# Minibinder variants against a clostridial PH domain-containing protein

The target was a PH domain-containing protein from Clostridia.

Target sequence: MKWIPGAGRAEDEQLEADYEKSTVQGKFRLGETYLFRKKALGVWYLAWREILWAYRQVEDVQSRLCCGTTNYEVEHLILVTEGGRRTDIRLEEKQDAETVLAWLARRNPATDIGFSPEKKEKYKN

Starting binder sequence: NNEEEEVKDNYVVRRGESEMAREYRKISREMERLYNNPGVTDEELEEFLEAVEDEEALLMVLADWEDKDPEFYKRILKLLAEN

Folding the sequences together gives this model.
Amino acid sequence: MKWIPGAGRAEDEQLEADYEKSTVQGKFRLGETYLFRKKALGVWYLAWREILWAYRQVEDVQSRLCCGTTNYEVEHLILVTEGGRRTDIRLEEKQDAETVLAWLARRNPATDIGFSPEKKEKYKN
Amino acid sequence: NNEEEEVKDNYVVRRGESEMAREYRKISREMERLYNNPGVTDEELEEFLEAVEDEEALLMVLADWEDKDPEFYKRILKLLAEN
């Protein structure tokens, strides 16, 4: 198993133990200490404690097809860590973001959740 | 942009092209470069695959390769299956 750090590095033994007990949610696995996301090659991880700000972003895409134009929405989970570092994860379903944010709130009550201009200013660097 | 939907905890971004489409083109260019490198190693291909952020975009690019060069396609699939 190749472990890809989202921020700080962790020991493989800790990651393996947390991953084994984790709950599957869409593209994610929700551990006690870490949020995991399986990638094409390897597993990305990020400690709940390292997430300073998290919010949902809706990408409203205008798609052109042979017979017309359609609009569709793509859900994203945005995770901001130290130094304003931003991770953008495209979601398959709205429920995935809601579940991850609920787990985040429980595992790190100090995290800012939700978007506002004040939070954008707070974490801009 | 005109924001059509307002949700209390959401931030809406309007685009004419999705982030996935941009990732597709980026991955496509890199895969072509690796394909055209005589002597490219499995380790180099694995490094590329590890760096890919958008798995769906990767799978779309890879689907084009099944017809373009089936042996290169199978080589990539084998590396993905090992993980």
């Amino acid at each position: 198993m190749k472990w890809i750090p989202g921020a700080g590095r962790a020991e493989d033994e800790q990651l393996e133990a947390d991953y084994e007990k984790s709950t599957v949610q869409g593209k994610f696995r929700l551990g006690e200490t870490y949020l995991f996301r399986k990638k094409a090659l390897g597993v990305w991880y990020l400690a709940w404690r390292e997430i300073l700000w998290a919010y949902r972003q809706v990408e409203d895409v205008q798609s052109r097809l042979c017979c017309g134009t359609t609009n569709y929405e793509v859900e994203h989970l945005i995770l901001v860590t130290e130094g304003g570092r931003r991770t953008d994860i495209r979601l398959e379903e709205k429920q995935d973001a809601e579940t991850v944010l609920a787990w985040l709130a429980r595992r790190n009550p100090a995290t800012d959740i939700g978007f506002s201009p004040e939070k954008k200013e707070k974490y801009k660097n | 942009n005109n924001e059509e939907e307002e949700v209390k905890d959401n931030y809406v971004v309007r685009r004419g092209e999705s982030e996935m489409a941009r990732e597709y083109r980026k991955i496509s260019r890199e895969m072509e470069r690796l394909y055209n490198n005589p002597g490219v190693t499995d380790e180099e291909l694995e490094e590329f695959l590890e760096a890919v952020e958008d798995e769906e975009a990767l799978l779309m690019v890879l689907a084009d390769w099944e017809d373009k060069d089936p042996e290169f396609y199978k080589r990539i699939l084998k590396l993905l299956a090992e993980n």

All structures and changes in binding described here were computed, not measured.

## Y11D+E46D

Y11D+E46D was predicted to diminish binding relative to the starting design, the initial template. The mutations replaced an aromatic loop residue with an acid and shortened an acid in helix 2. Neither design could be placed reliably on the target, so contacts offered no explanation.

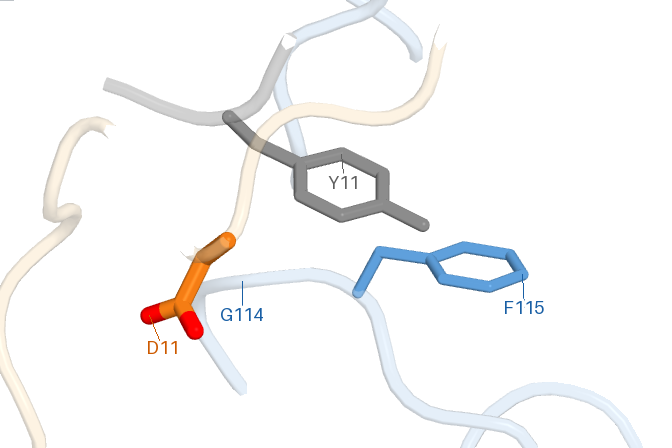
Y11D near target G114 and F115, with the old binder laid onto the new pose (old side chain gray, new orange, target residues blue). Throughout, dashed lines are the polar contacts of just the one model drawn; the description keeps to bonds found in a majority of the models.

## N10Q+L49W

N10Q+L49W ranked lower than the template. It lengthened a loop amide and put a bulky indole in helix 2. The binding mode remained uncertain, and neither mutation could be singled out.

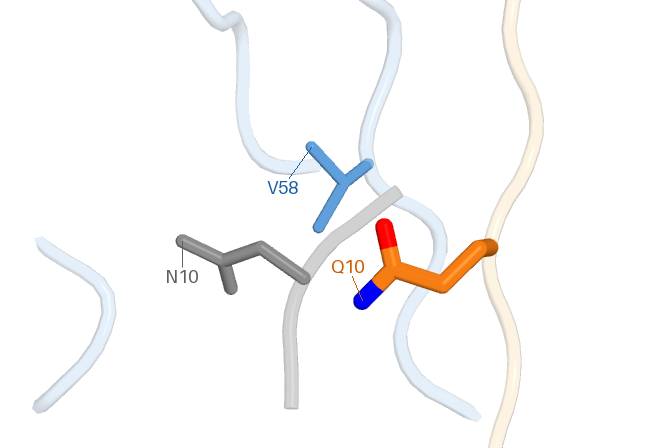
N10Q near target V58, with the old binder laid onto the new pose.

## R15P+E50H

The predicted effect of R15P+E50H was negative. Proline removed a backbone hydrogen-bond donor from strand 2, and histidine replaced an acid in helix 2. Without a dependable model of either complex, the cause was unresolved.

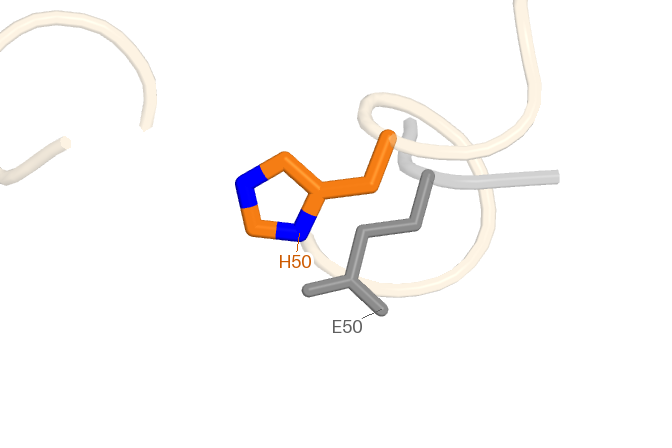
E50H, with the old binder laid onto the new pose and no target residue near enough to draw.

## E19S+E55D

E19S+E55D was expected to enhance affinity and became the template. The complex was now modelled with confidence. Binder S19, in helix 1, hydrogen-bonded to target E59, which the former glutamate may have repelled. Binder D55, in helix 3, lay against target K39 and A40 and hydrogen-bonded to the A40 backbone. Either mutation could have produced the gain.

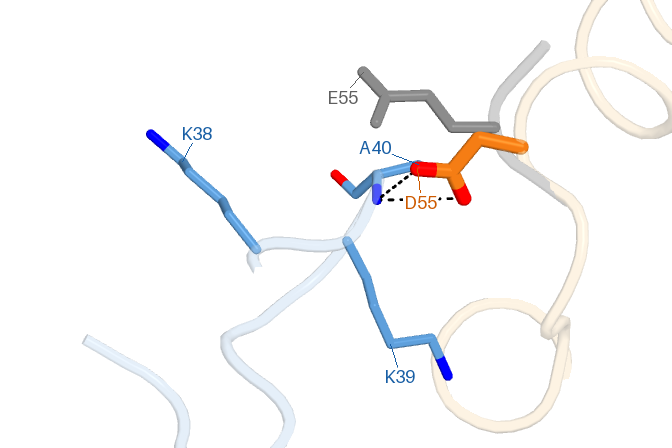
E55D beside target K38, K39 and A40.

## N10D+D55S

N10D+D55S left predicted binding about the same and was not kept. In the binder's loop, D10 turned a hydrogen bond with target R56 into a salt bridge. Binder S55 lost the packing against target K39 and A40 but kept the bond to the A40 backbone. A small polar residue may suffice there, unless opposing effects cancelled.

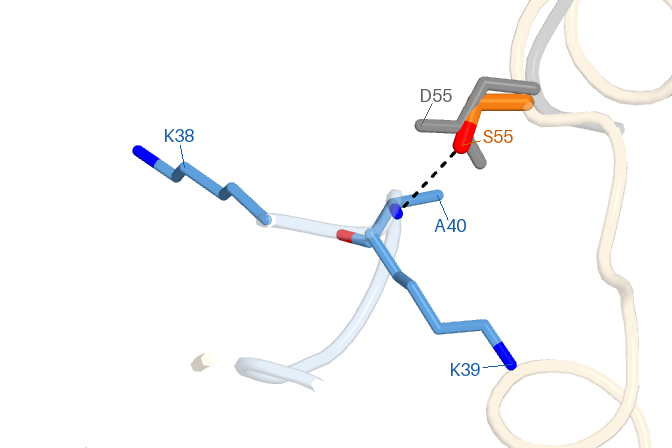
D55S beside target K38, K39 and A40.

## R15D+D55N

R15D+D55N was predicted to diminish binding greatly, and its placement was unreliable. Binder R15 had only grazed target Q57 and D60, but an aspartate there might be repelled by D60. Binder N55 also gave up a negative charge near target K39.

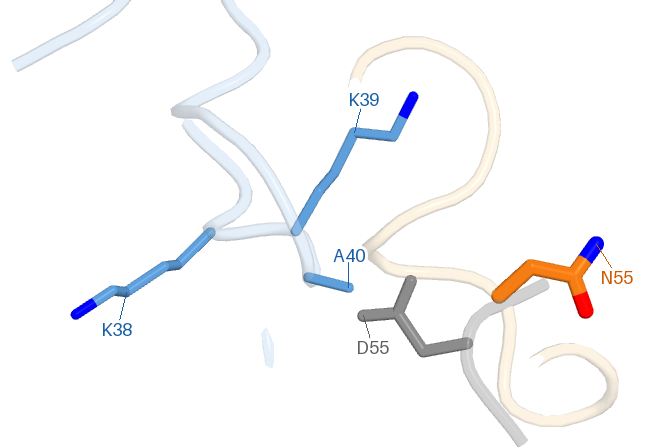
D55N near target K38, K39 and A40, with the variant laid onto the template's pose.

## N36G+D55E

N36G+D55E ranked about level with the template, which was retained. Binder position 36, in helix 1, had no persistent target contact before or after. Binder E55 stayed against target K39 and A40, exchanging the bond to the A40 backbone for a salt bridge with target R37. Binder E53 traded its backbone hydrogen bond to R37 for a salt bridge with K39, suggesting that this basic patch accepted different arrangements of acids.

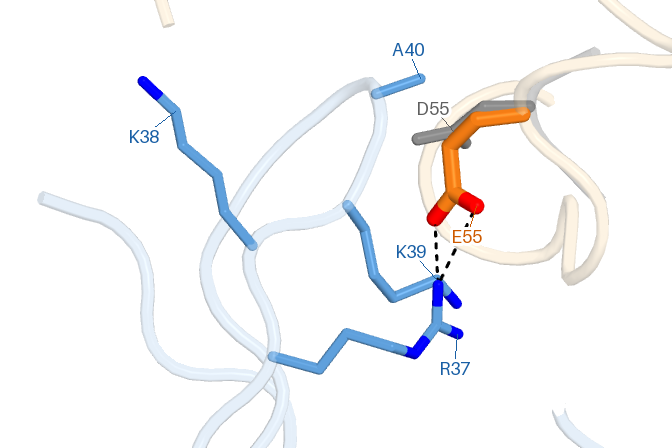
D55E beside target R37, K38, K39 and A40.

## S19Y+D55W

S19Y+D55W was expected to reduce affinity. Large aromatics replaced the small residues that had hydrogen-bonded to target E59 and A40, and the binding mode became uncertain. Crowding or lost hydrogen bonds at either site could have been responsible.

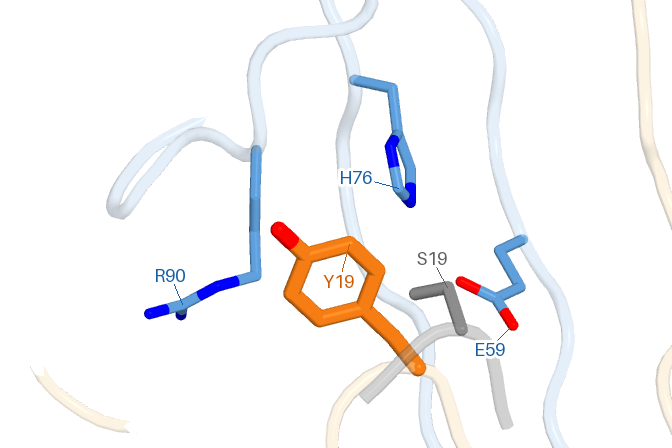
S19Y beside target E59, H76 and R90.

## E23N+L59Y

E23N+L59Y was predicted to boost binding and became the template. Neither original residue had engaged the target consistently. Binder N23, in helix 1, now brushed target R90, while binder Y59, in helix 3, rested on target A40. The ring probably reached a surface that leucine could not, although its contribution was not isolated.

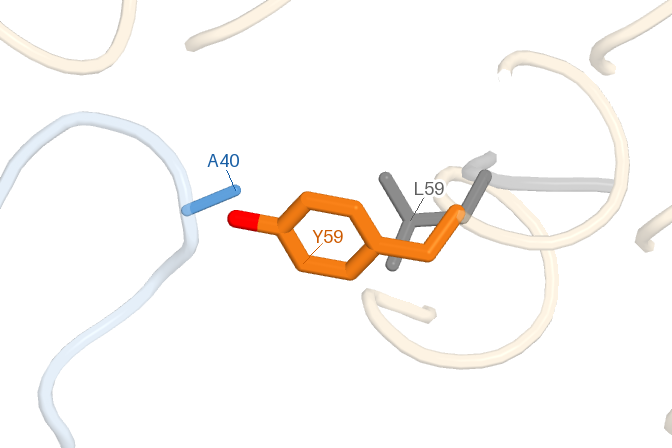
L59Y beside target A40.

## E50R+D55L

The predicted effect of E50R+D55L was strongly negative. Binder E50 had lain against target K2, I4 and L41; arginine kept the L41 packing but brought a like charge near K2. Binder L55 could not hydrogen-bond to target A40, and binder Y59 lost its contact there. New contacts from binder R15 to target E59, D60 and Q62 apparently did not compensate.

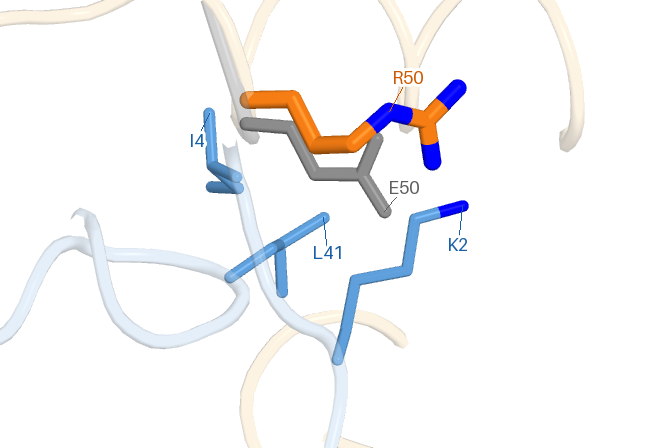
E50R beside target K2, I4 and L41.

## D55H+N83S

D55H+N83S ranked far lower than the template. Binder H55 still touched target A40 but lost the hydrogen bond to it and the packing against target K39, and binder Y59 no longer met A40. The binder's terminal residue contacted target L41 as either asparagine or serine, making position 55 the likelier, though unproven, cause.

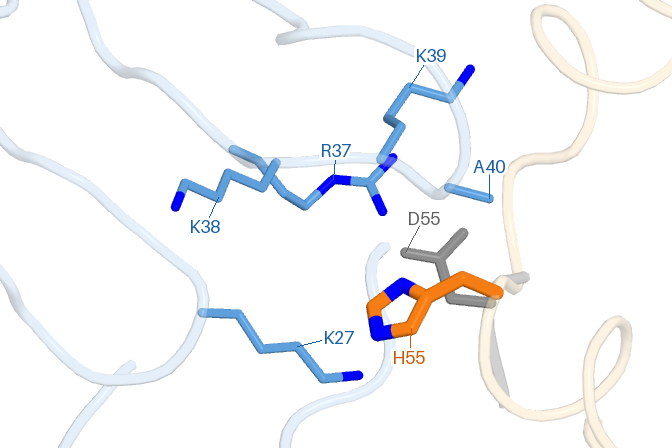
D55H beside target K27, R37, K38, K39 and A40.

## Y11W+S18K

Y11W+S18K was predicted to diminish binding. Binder Y11 had nestled against target Y55, Q57 and F115 and paired with the V58 backbone, whereas tryptophan only skimmed target R56 and F115. Binder loop position 18 exchanged packing against target V61 for a hydrogen bond to Q62. The binder shifted and its V13 lost backbone pairing with target D60, suggesting a disturbed strand alignment.

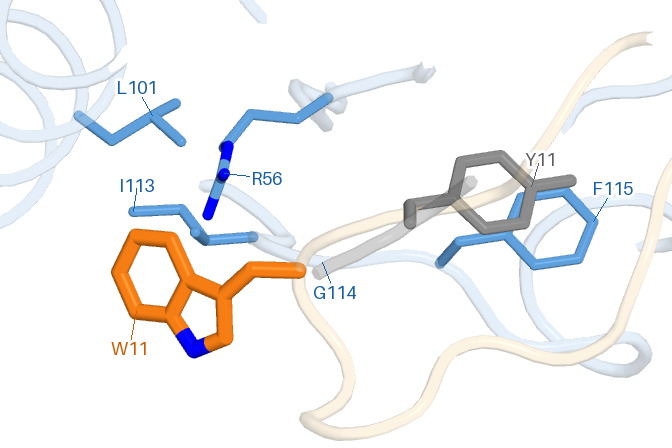
Y11W near target R56, L101, I113, G114 and F115, with the old binder laid onto the new pose.

## E6Q+E56W

E6Q+E56W was expected to reduce affinity. Binder Q6, in strand 1, remained against target F115 and added a hydrogen bond to its backbone. In helix 3, binder W56 made only glancing contacts where glutamate had formed salt bridges with target K27 and R90. Their loss plausibly outweighed any relief of repulsion from target E92.

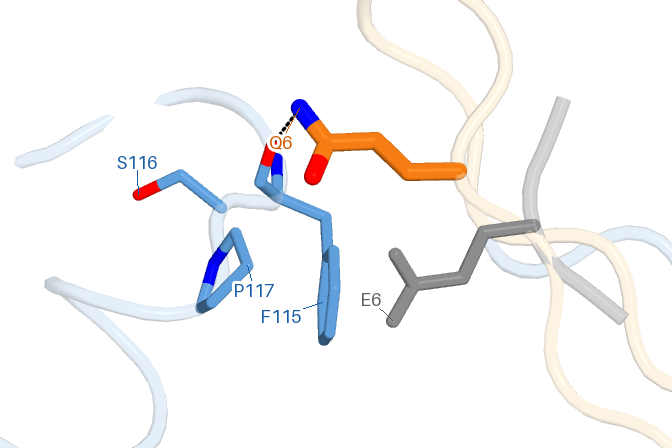
E6Q near target F115, S116 and P117, with the old binder laid onto the new pose.

## Y11Q+D54N

For Y11Q+D54N, the predicted effect was strongly negative. The mutations removed the ring that had met target Y55, Q57 and F115 and neutralized the loop acid paired with target R90. Either loss might explain why the variant could not be positioned reliably.

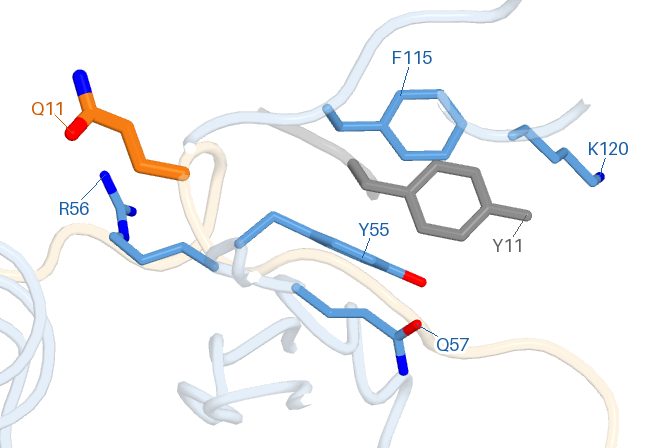
Y11Q near target Y55, R56, Q57, F115 and K120, with the variant laid onto the template's pose.

## L49V+Y59Q

L49V+Y59Q ranked far lower. The binder's smaller V49 still reached target L41, but its Q59 made no lasting contact with target A40. The binder shifted, gaining contacts with target F115 and K120 while its Y11 lost packing against target Y55 and Q57. Reduced nonpolar coverage of A40 and L41 may have contributed to the drop.

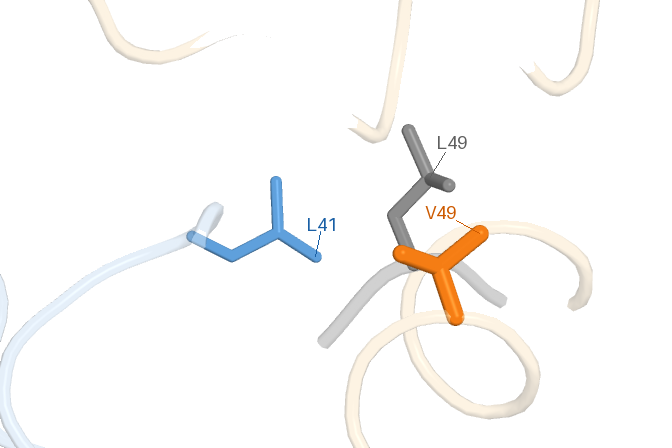
L49V beside target L41.

## N10G

N10G was predicted to boost binding and was kept. Asparagine had hydrogen-bonded to target R56; glycine instead bonded backbone to backbone with target F115, perhaps because it allowed a loop conformation less accessible to other residues. Binder E5 gained a salt bridge with target K120, and binder V7 settled against F115. Binder Y11 moved from target Y55 and Q57 onto R56 and lost its backbone pairing with V58, so those earlier contacts appeared replaceable.

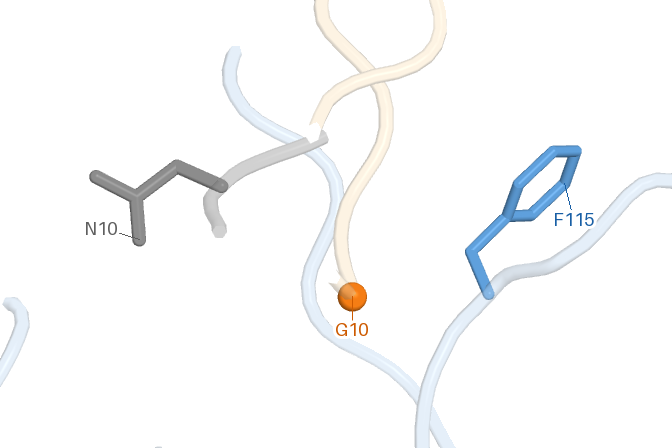
N10G near target F115, with the old binder laid onto the new pose.

## N10G+E19S+E23N+E55D+L59Y

The best design overall carried these mutations, ranked far higher than the start and had a confidently predicted interface.

Final binder sequence: NNEEEEVKDGYVVRRGESSMARNYRKISREMERLYNNPGVTDEELEEFLEAVEDDEALYMVLADWEDKDPEFYKRILKLLAEN

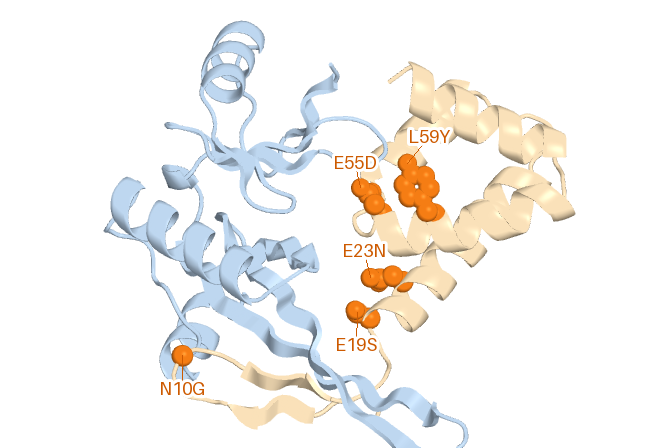
The final complex, with the target pale blue, the binder pale orange and side chains that differ from the start as orange spheres.

## What the predictions favored

On one side of the interface, the predictions favored backbone pairing, with binder V12 and R14 running along target R56, V58 and D60. Glycine at binder position 10, next to target F115, was the only substitution whose benefit was isolated; the other preferences were inferred from paired mutations and modelled contacts. Tyrosine suited binder position 11, arginine at 15 complemented target D60, and a small hydrogen-bonding residue at 19 suited target E59.

Around the target's K39–L41 loop, the predictions favored nonpolar cover from binder L49, Y59 and L80. At binder position 55, aspartate hydrogen-bonded to the target A40 backbone, with serine and glutamate apparently tolerated. Binder acids matched the surrounding target bases: E50 with K2, E53 with R37, D54 with R90, and E56 with K27 and R90.

The lower-ranked variants argued against reversing the binder's charge at 15 or 50, removing it at 54 or 56, trading Y11 for aspartate, glutamine or tryptophan, or trading Y59 for glutamine. They also disfavored a bulky residue at 19 and asparagine, leucine, histidine or tryptophan at 55.